How does a helical protein grip a surface that mixes exposed strand backbone, small hydrophobic patches and charged side chains? That is the problem posed by this site on a transthyretin/hydroxyisourate hydrolase domain-containing protein from Streptosporangiaceae. Polar groups that give up water need new hydrogen-bond partners, while nonpolar ones need a matching shape.

The target sequence is: MGIAIQALDGVYGRPAAGVRTRVERMKADRWGDGLQGETDRNGGVLTWRAVEFDAGLYRIVLETDSYFAGLGHYAAYPEVTVVFRIQRPSDTYSLQITLSPYSHSASFSSVE

The starting design, a 77-residue minibinder, is: SEEEGLKKLAKSLLSLIQKDEVSKEKVRKAARKYFPGYSEWGLKSIEQFANLAAEAKKTNPRKYKRYVKFLKELISQ

Predicted starting complex, target first:
């Protein structure tokens, strides 16, 4: 169960710590209230690993503008959003995101 | 260390949850004590977890057991 996020800083090749983020579920054609978090020194949000997320359509939003501004960089993306499905709440979901001012990449996986 | 802080926070949260003493004030006090650099967003994530665990204690024994197990695993690392 849970979502294991890891945010990596593609400029410095290290975890992106201090990124404000949220995970929200689609309800009635709009994003509902979700869980807020901030990436820790490993680039993750530990408490999301404990939560069993119901099946559905989700998004994770990372507030990259404030993160890169704090490092003295202009970022082309004010935020980065990854939309994904959860099919089995008991599975473990992993999201790895590499963040750079002008690019990003994400991979999503699940393990029973 | 950060690992020591995490263990202490996990112990504090588990105690609050098991004693039915979860509140915004008590959870935030514990989080700030062991992670004084947490932003409002970081504190919110801890609050949300504690609230989910407290609700599961009342309404979903299966989820509650998983939340308690998670905290115990953090304590034992």
């Amino acid at each position: 169960m849970g979502i294991a996020i890891q945010a990596l800083d593609g400029v410095y090749g290290r975890p992106a710590a201090g990124v404000r983020t949220r995970v929200e579920r689609m309800k009635a054609d709009r994003w509902g209230d979700g869980l807020q978090g901030e990436t820790d020194r490993n680039g993750g949000v530990l408490t999301w690993r404990a939560v069993e997320f119901d099946a559905g359509l989700y998004r994770i939003v990372l507030e990259t503008d404030s993160y890169f501004a704090g490092l003295g960089h202009y970022a082309a993306y004010p935020e980065v959003t990854v939309v994904f499905r959860i099919q089995r709440p008991s599975d473990t979901y992993s999201l790895q995101i590499t963040l750079s001012p002008y690019s990003h990449s994400a991979s999503f996986s699940s393990v029973e | 260390s950060e690992e020591e802080g995490l263990k202490k926070l996990a112990k504090s949260l588990l105690s609050l949850i098991q004693k039915d003493e979860v509140s915004k004030e008590k959870v935030r006090k514990a989080a700030r004590k062991y992670f004084p650099g947490y932003s409002e967003w970081g504190l919110k994530s801890i609050e949300q977890f504690a609230n989910l665990a407290a609700e599961a204690k009342k309404t979903n024994p299966r989820k509650y057991k998983r939340y308690v197990k998670f905290l115990k695993e953090l304590i034992s690392q």

Every structure and binding outcome here is predicted by computation, not measured. Each design makes one replacement in the binder and is compared with the best design so far.

## What does Q48E do?

The binder's Q48, in helix 3, hydrogen-bonds to the backbone of target G34 and Q36 and rests against L35. With glutamate, predicted affinity falls. E48 keeps the Q36 bond but loses the one to G34, probably because a carboxylate cannot donate a hydrogen bond as an amide can.

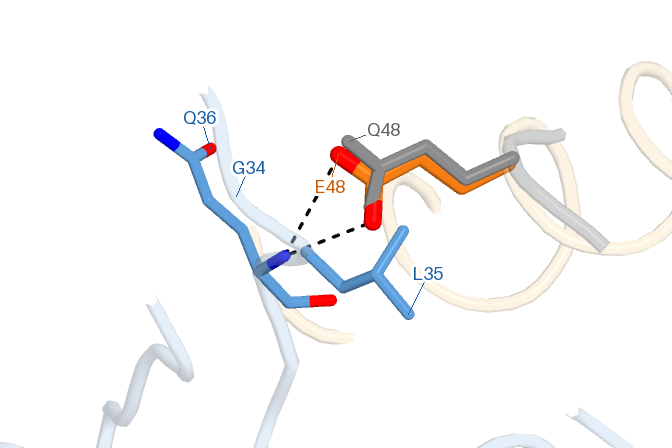
Q48E, with the old side chain in gray, the new one in orange, and target G34, L35 and Q36 in blue. Each close-up shows one of several predicted models, with close polar atoms joined by dashes; only those that persist from model to model count as bonds in the text.

## How does S45N fare?

One turn away, the binder's S45 only grazes target Q36, G37 and T47. Asparagine is expected to help, and S45N is carried forward. N45 lies against G37 and hydrogen-bonds to both T47 and the Q36 backbone. This bridge seems to outweigh a lost contact between binder F49 and target A50.

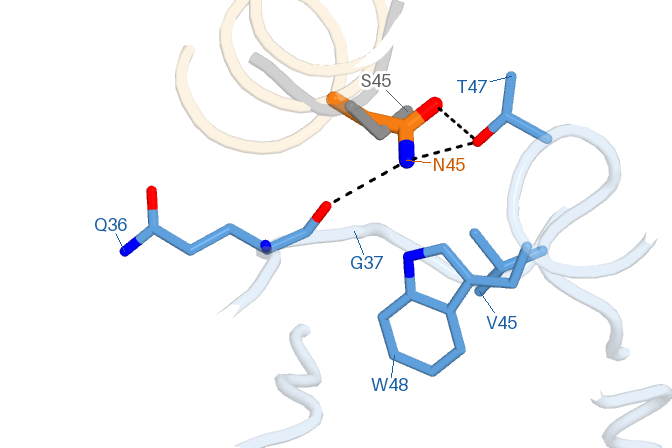
S45N among target Q36, G37, V45, T47 and W48.

## What about F70L?

In binder helix 4, F70 covers the target's L46, T47 and A50. Computed binding goes down with leucine. Only the A50 contact remains, and binder L74 also loses target L46, suggesting that leucine is too small to span this patch.

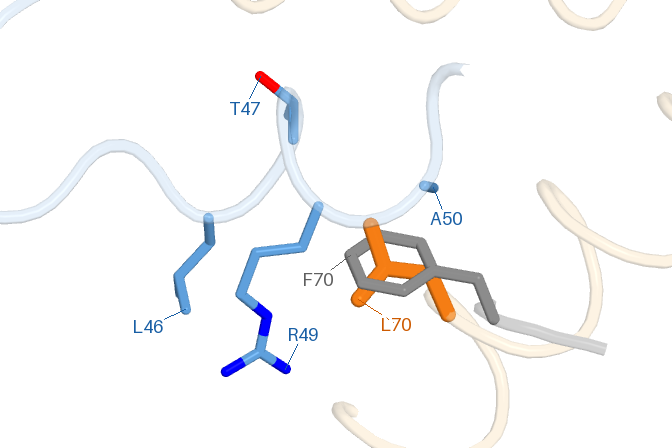
F70L facing target L46, T47, R49 and A50.

## Does Y67L matter?

The binder's Y67, also in helix 4, leans on target A50. This replacement is expected to hurt. Leucine still reaches A50, but binder L52 and K63 lose target L35 and E52, respectively. The tyrosine may help position its neighbours.

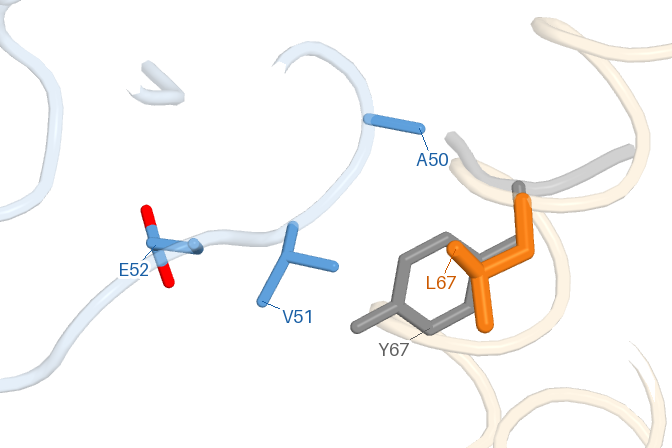
Y67L beside target A50, V51 and E52.

## What happens with N45D?

The binder's N45 links the target's Q36 backbone to T47. Aspartate, similar in shape but charged, lowers predicted affinity. It keeps G37 and T47 but loses the Q36 bond, and binder Q48 loses its bond to target G34. The missing amide donor is the likely cause.

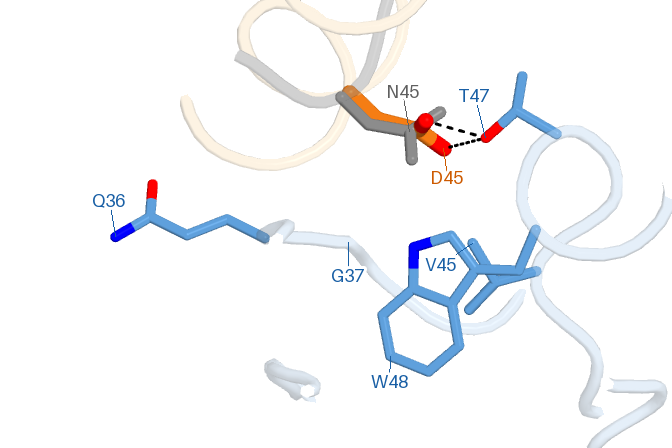
N45D near target Q36, G37 and T47.

## How about L74M?

L74, late in binder helix 4, touches target L46. Computed binding is about the same with methionine, so leucine stays. M74 makes no lasting contact with the target, which suggests that the original one contributes little.

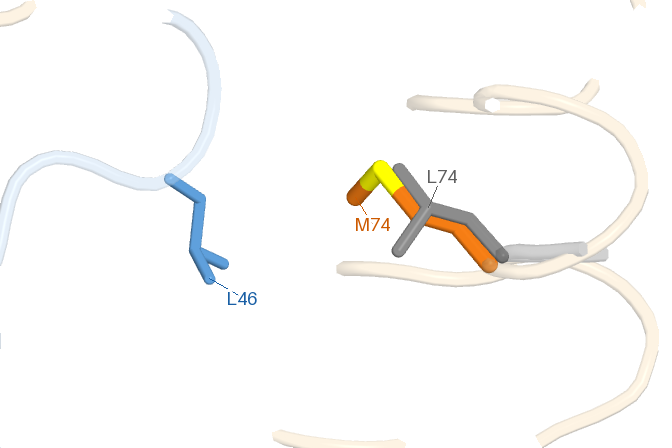
L74M shown with target L46.

## What does Y67W change?

Here tryptophan replaces the binder tyrosine that sits against target A50. Predicted affinity falls sharply. W67 touches both A50 and V51 on the target, so the contacts alone do not explain the drop.

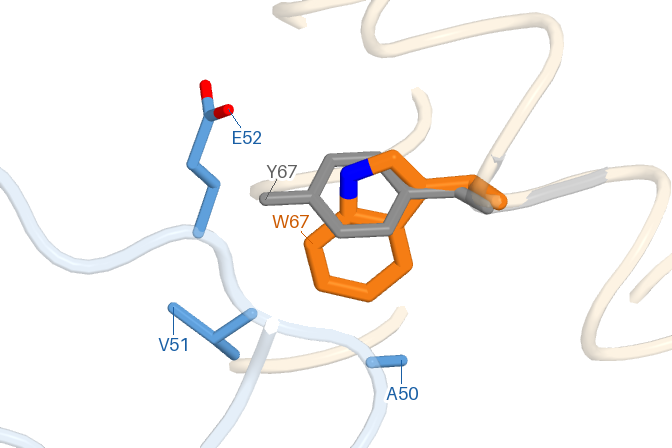
Y67W alongside target A50, V51 and E52.

## How does L52F compare?

The binder's L52, in helix 3, meets the target's hydrophobic L35 and V51. With phenylalanine, computed binding goes down a long way. The ring keeps both partners, so the cause is unclear, though its bulk may fit poorly between them.

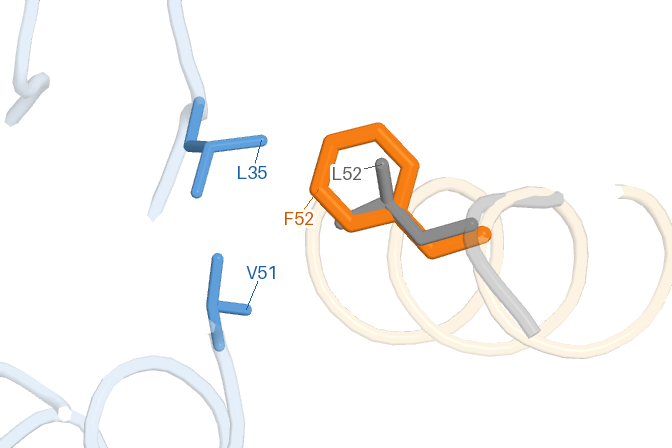
L52F with target L35 and V51.

## Does R66H make a difference?

R66, in binder helix 4, lies against target M1. Histidine leaves predicted affinity essentially unchanged and is not kept. It retains M1 and adds packing and a backbone hydrogen bond at target A50, gains that may only repay the cost of displacing water.

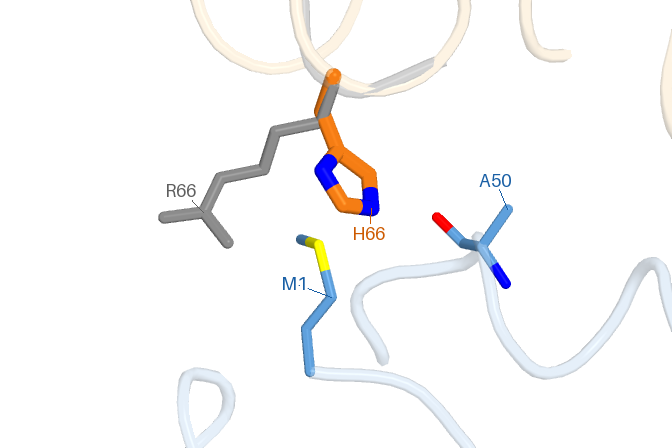
R66H near target M1 and A50.

## What comes of N45T?

The binder's N45 rests on target G37 while bonding to Q36 and T47. Threonine is expected to hurt badly. It keeps G37 and the Q36 bond but loses T47, and binder Q48 no longer bonds to target G34. The shorter, branched side chain apparently cannot bridge the target's strand and helix.

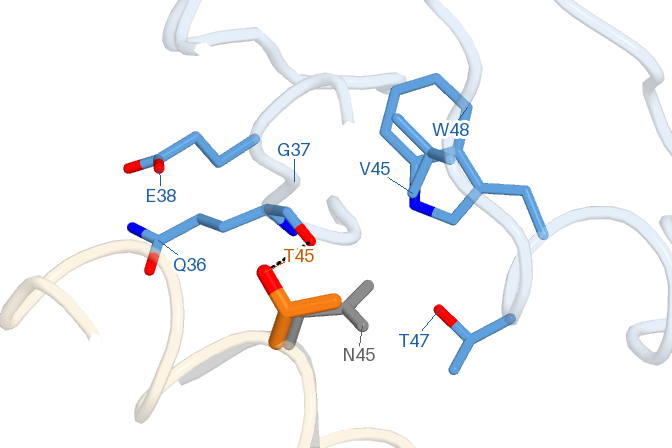
N45T among target Q36, G37, E38 and T47.

## What is the effect of W41Q?

In the best design so far, W41 in binder helix 3 contacts just R20 on the target. Computed binding holds about level with glutamine, and the replacement is set aside. Q41 also touches R20, with a few contacts shifting elsewhere, so the large ring looks dispensable.

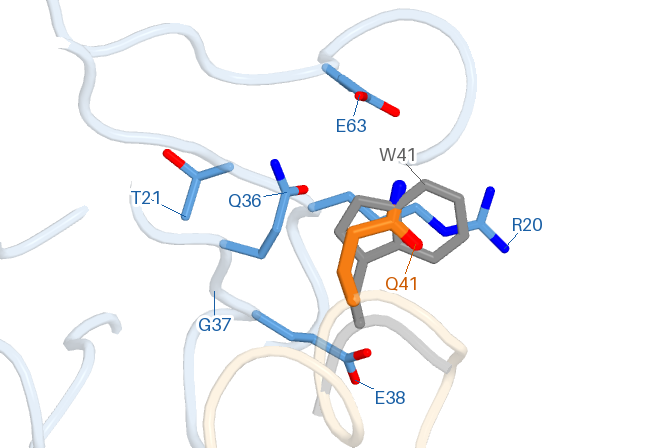
W41Q near target R20, Q36, E38 and E63.

## Where does L74F lead?

Phenylalanine takes the place of the binder leucine touching target L46. Predicted affinity falls. F74 reaches L46, but binder F70 loses it, as though the two rings compete for one small patch.

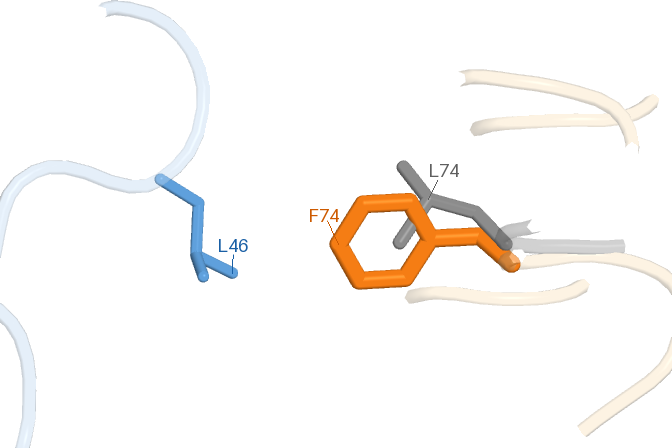
L74F beside target L46.

## And what about L74V?

The same binder leucine, next to target L46, now becomes valine. Little change in binding is expected, and L74 stays. Valine hardly reaches L46, again suggesting that this contact is optional.

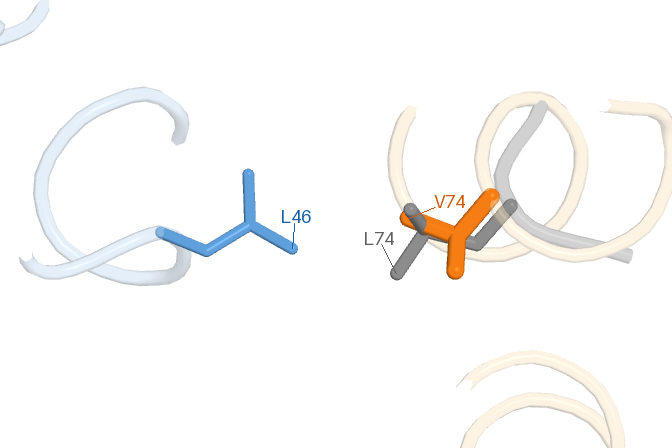
L74V shown with target L46.

## How does F70M turn out?

Flexible methionine replaces the binder ring that spans target L46, T47 and A50. Computed binding goes down. M70 holds T47 and A50, but neither it nor binder L74 contacts L46. New hydrogen bonds from binder R66 to the backbone of target M1 and R49 apparently do not compensate.

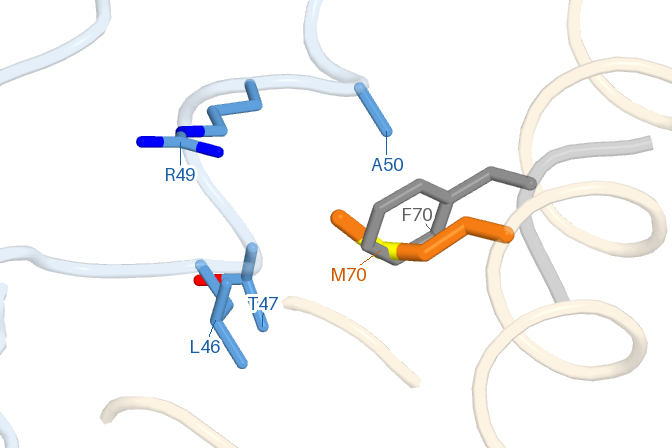
F70M facing target L46, T47, R49 and A50.

## What does F70Y do?

This replacement adds a hydroxyl to the binder ring lying over target L46, T47 and A50. The fall in predicted affinity is large. Y70 keeps A50 and hydrogen-bonds to the L46 backbone, but gives up its packing against L46 and T47. Accommodating the hydroxyl probably pulls the ring off the patch.

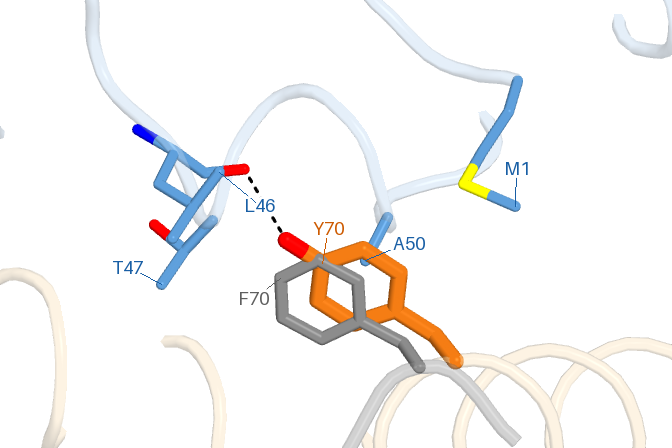
F70Y near target M1, L46, T47 and A50.

## What happens with L52Y?

Tyrosine replaces the binder leucine that meets target L35 and V51. It is expected to hurt a great deal. Both contacts persist, as they do with phenylalanine, so the two results hint at a problem of ring size or shape.

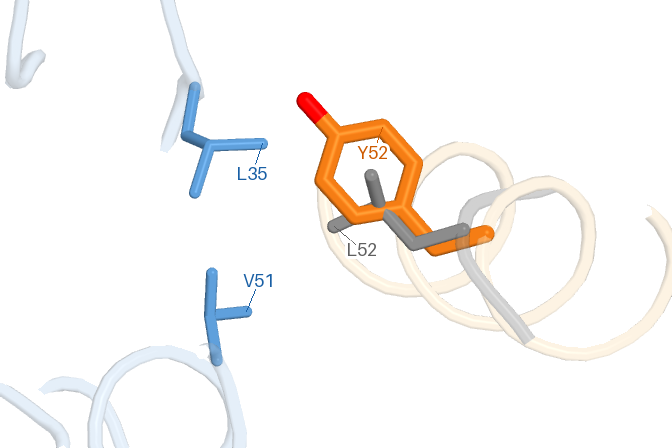
L52Y beside target L35 and V51.

## Does E2D matter?

E2, in binder helix 1, forms a salt bridge with target R41. Predicted affinity scarcely moves with aspartate, and E2 is retained. The shorter D2 only brushes R41, so the bridge seems to be worth little, as is common for charge pairs exposed to water.

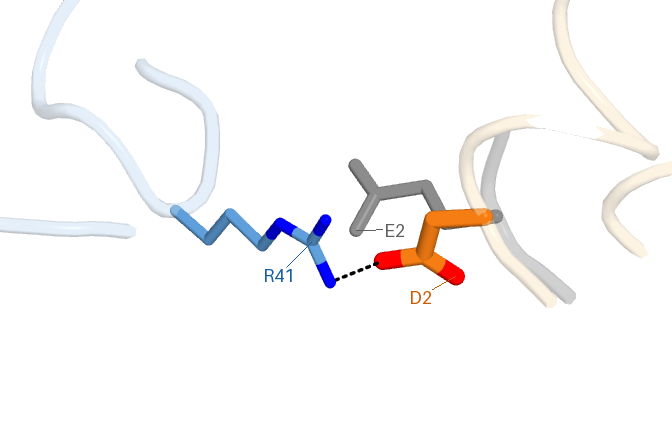
E2D shown with target R41.

## How does W41A fare?

Alanine removes the binder's indole ring, which rests against target R20. Computed binding goes up, and W41A is kept. A41 still touches R20, and the backbone of binder S39 gains a hydrogen bond to target E38, while binder L74 loses target L46. A very small side chain may let the neighbouring loop settle closer than tryptophan or glutamine allows.

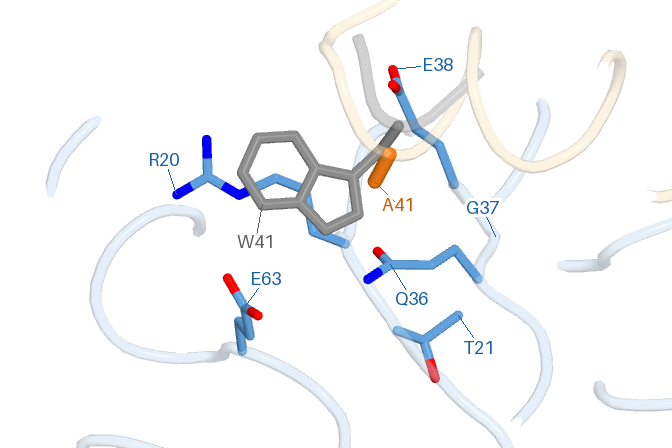
W41A near target R20, Q36, E38 and E63.

## What does this target want?

The best design overall is S45N/W41A. Its predicted binding is far better than that of the start, and its interface is modelled with confidence.

Its sequence is: SEEEGLKKLAKSLLSLIQKDEVSKEKVRKAARKYFPGYSEAGLKNIEQFANLAAEAKKTNPRKYKRYVKFLKELISQ

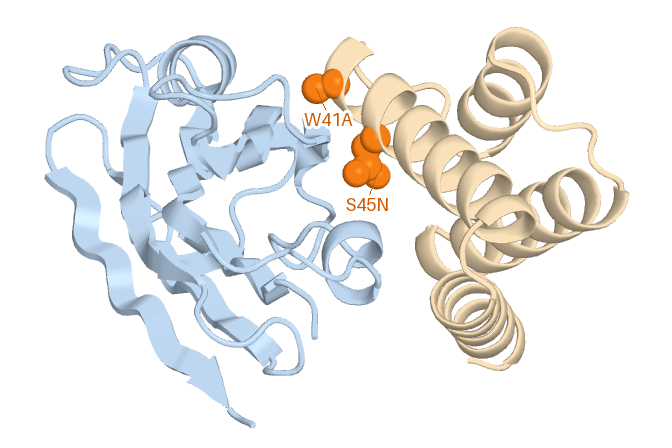
The final complex, with the target in pale blue, the binder in pale orange and the S45N/W41A side chains as orange spheres.

The predictions favor neutral amides on binder helix 3, facing the target's exposed backbone. Binder N45 bridges target Q36 and T47, which serine, aspartate and threonine do not, while binder Q48 bonds to target G34 and Q36. An acid at either position is expected to hurt. At binder position 41, small alanine is preferred to tryptophan or glutamine.

On helix 4, the predictions favor phenylalanine at position 70, spread across target L46, T47 and A50, over leucine, methionine or tyrosine. They also favor tyrosine at binder position 67 and leucine at 52, although L52 makes no steady contact in the final model. Tryptophan at 67, aromatic rings at 52 and phenylalanine at 74 all lower predicted affinity and are best avoided.

Binder positions 2 and 66 tolerate the replacements tried, and 74 accepts methionine or valine. Overall, computed binding at this site appears to depend more on well-placed hydrogen bonds and closely fitted side chains than on added bulk.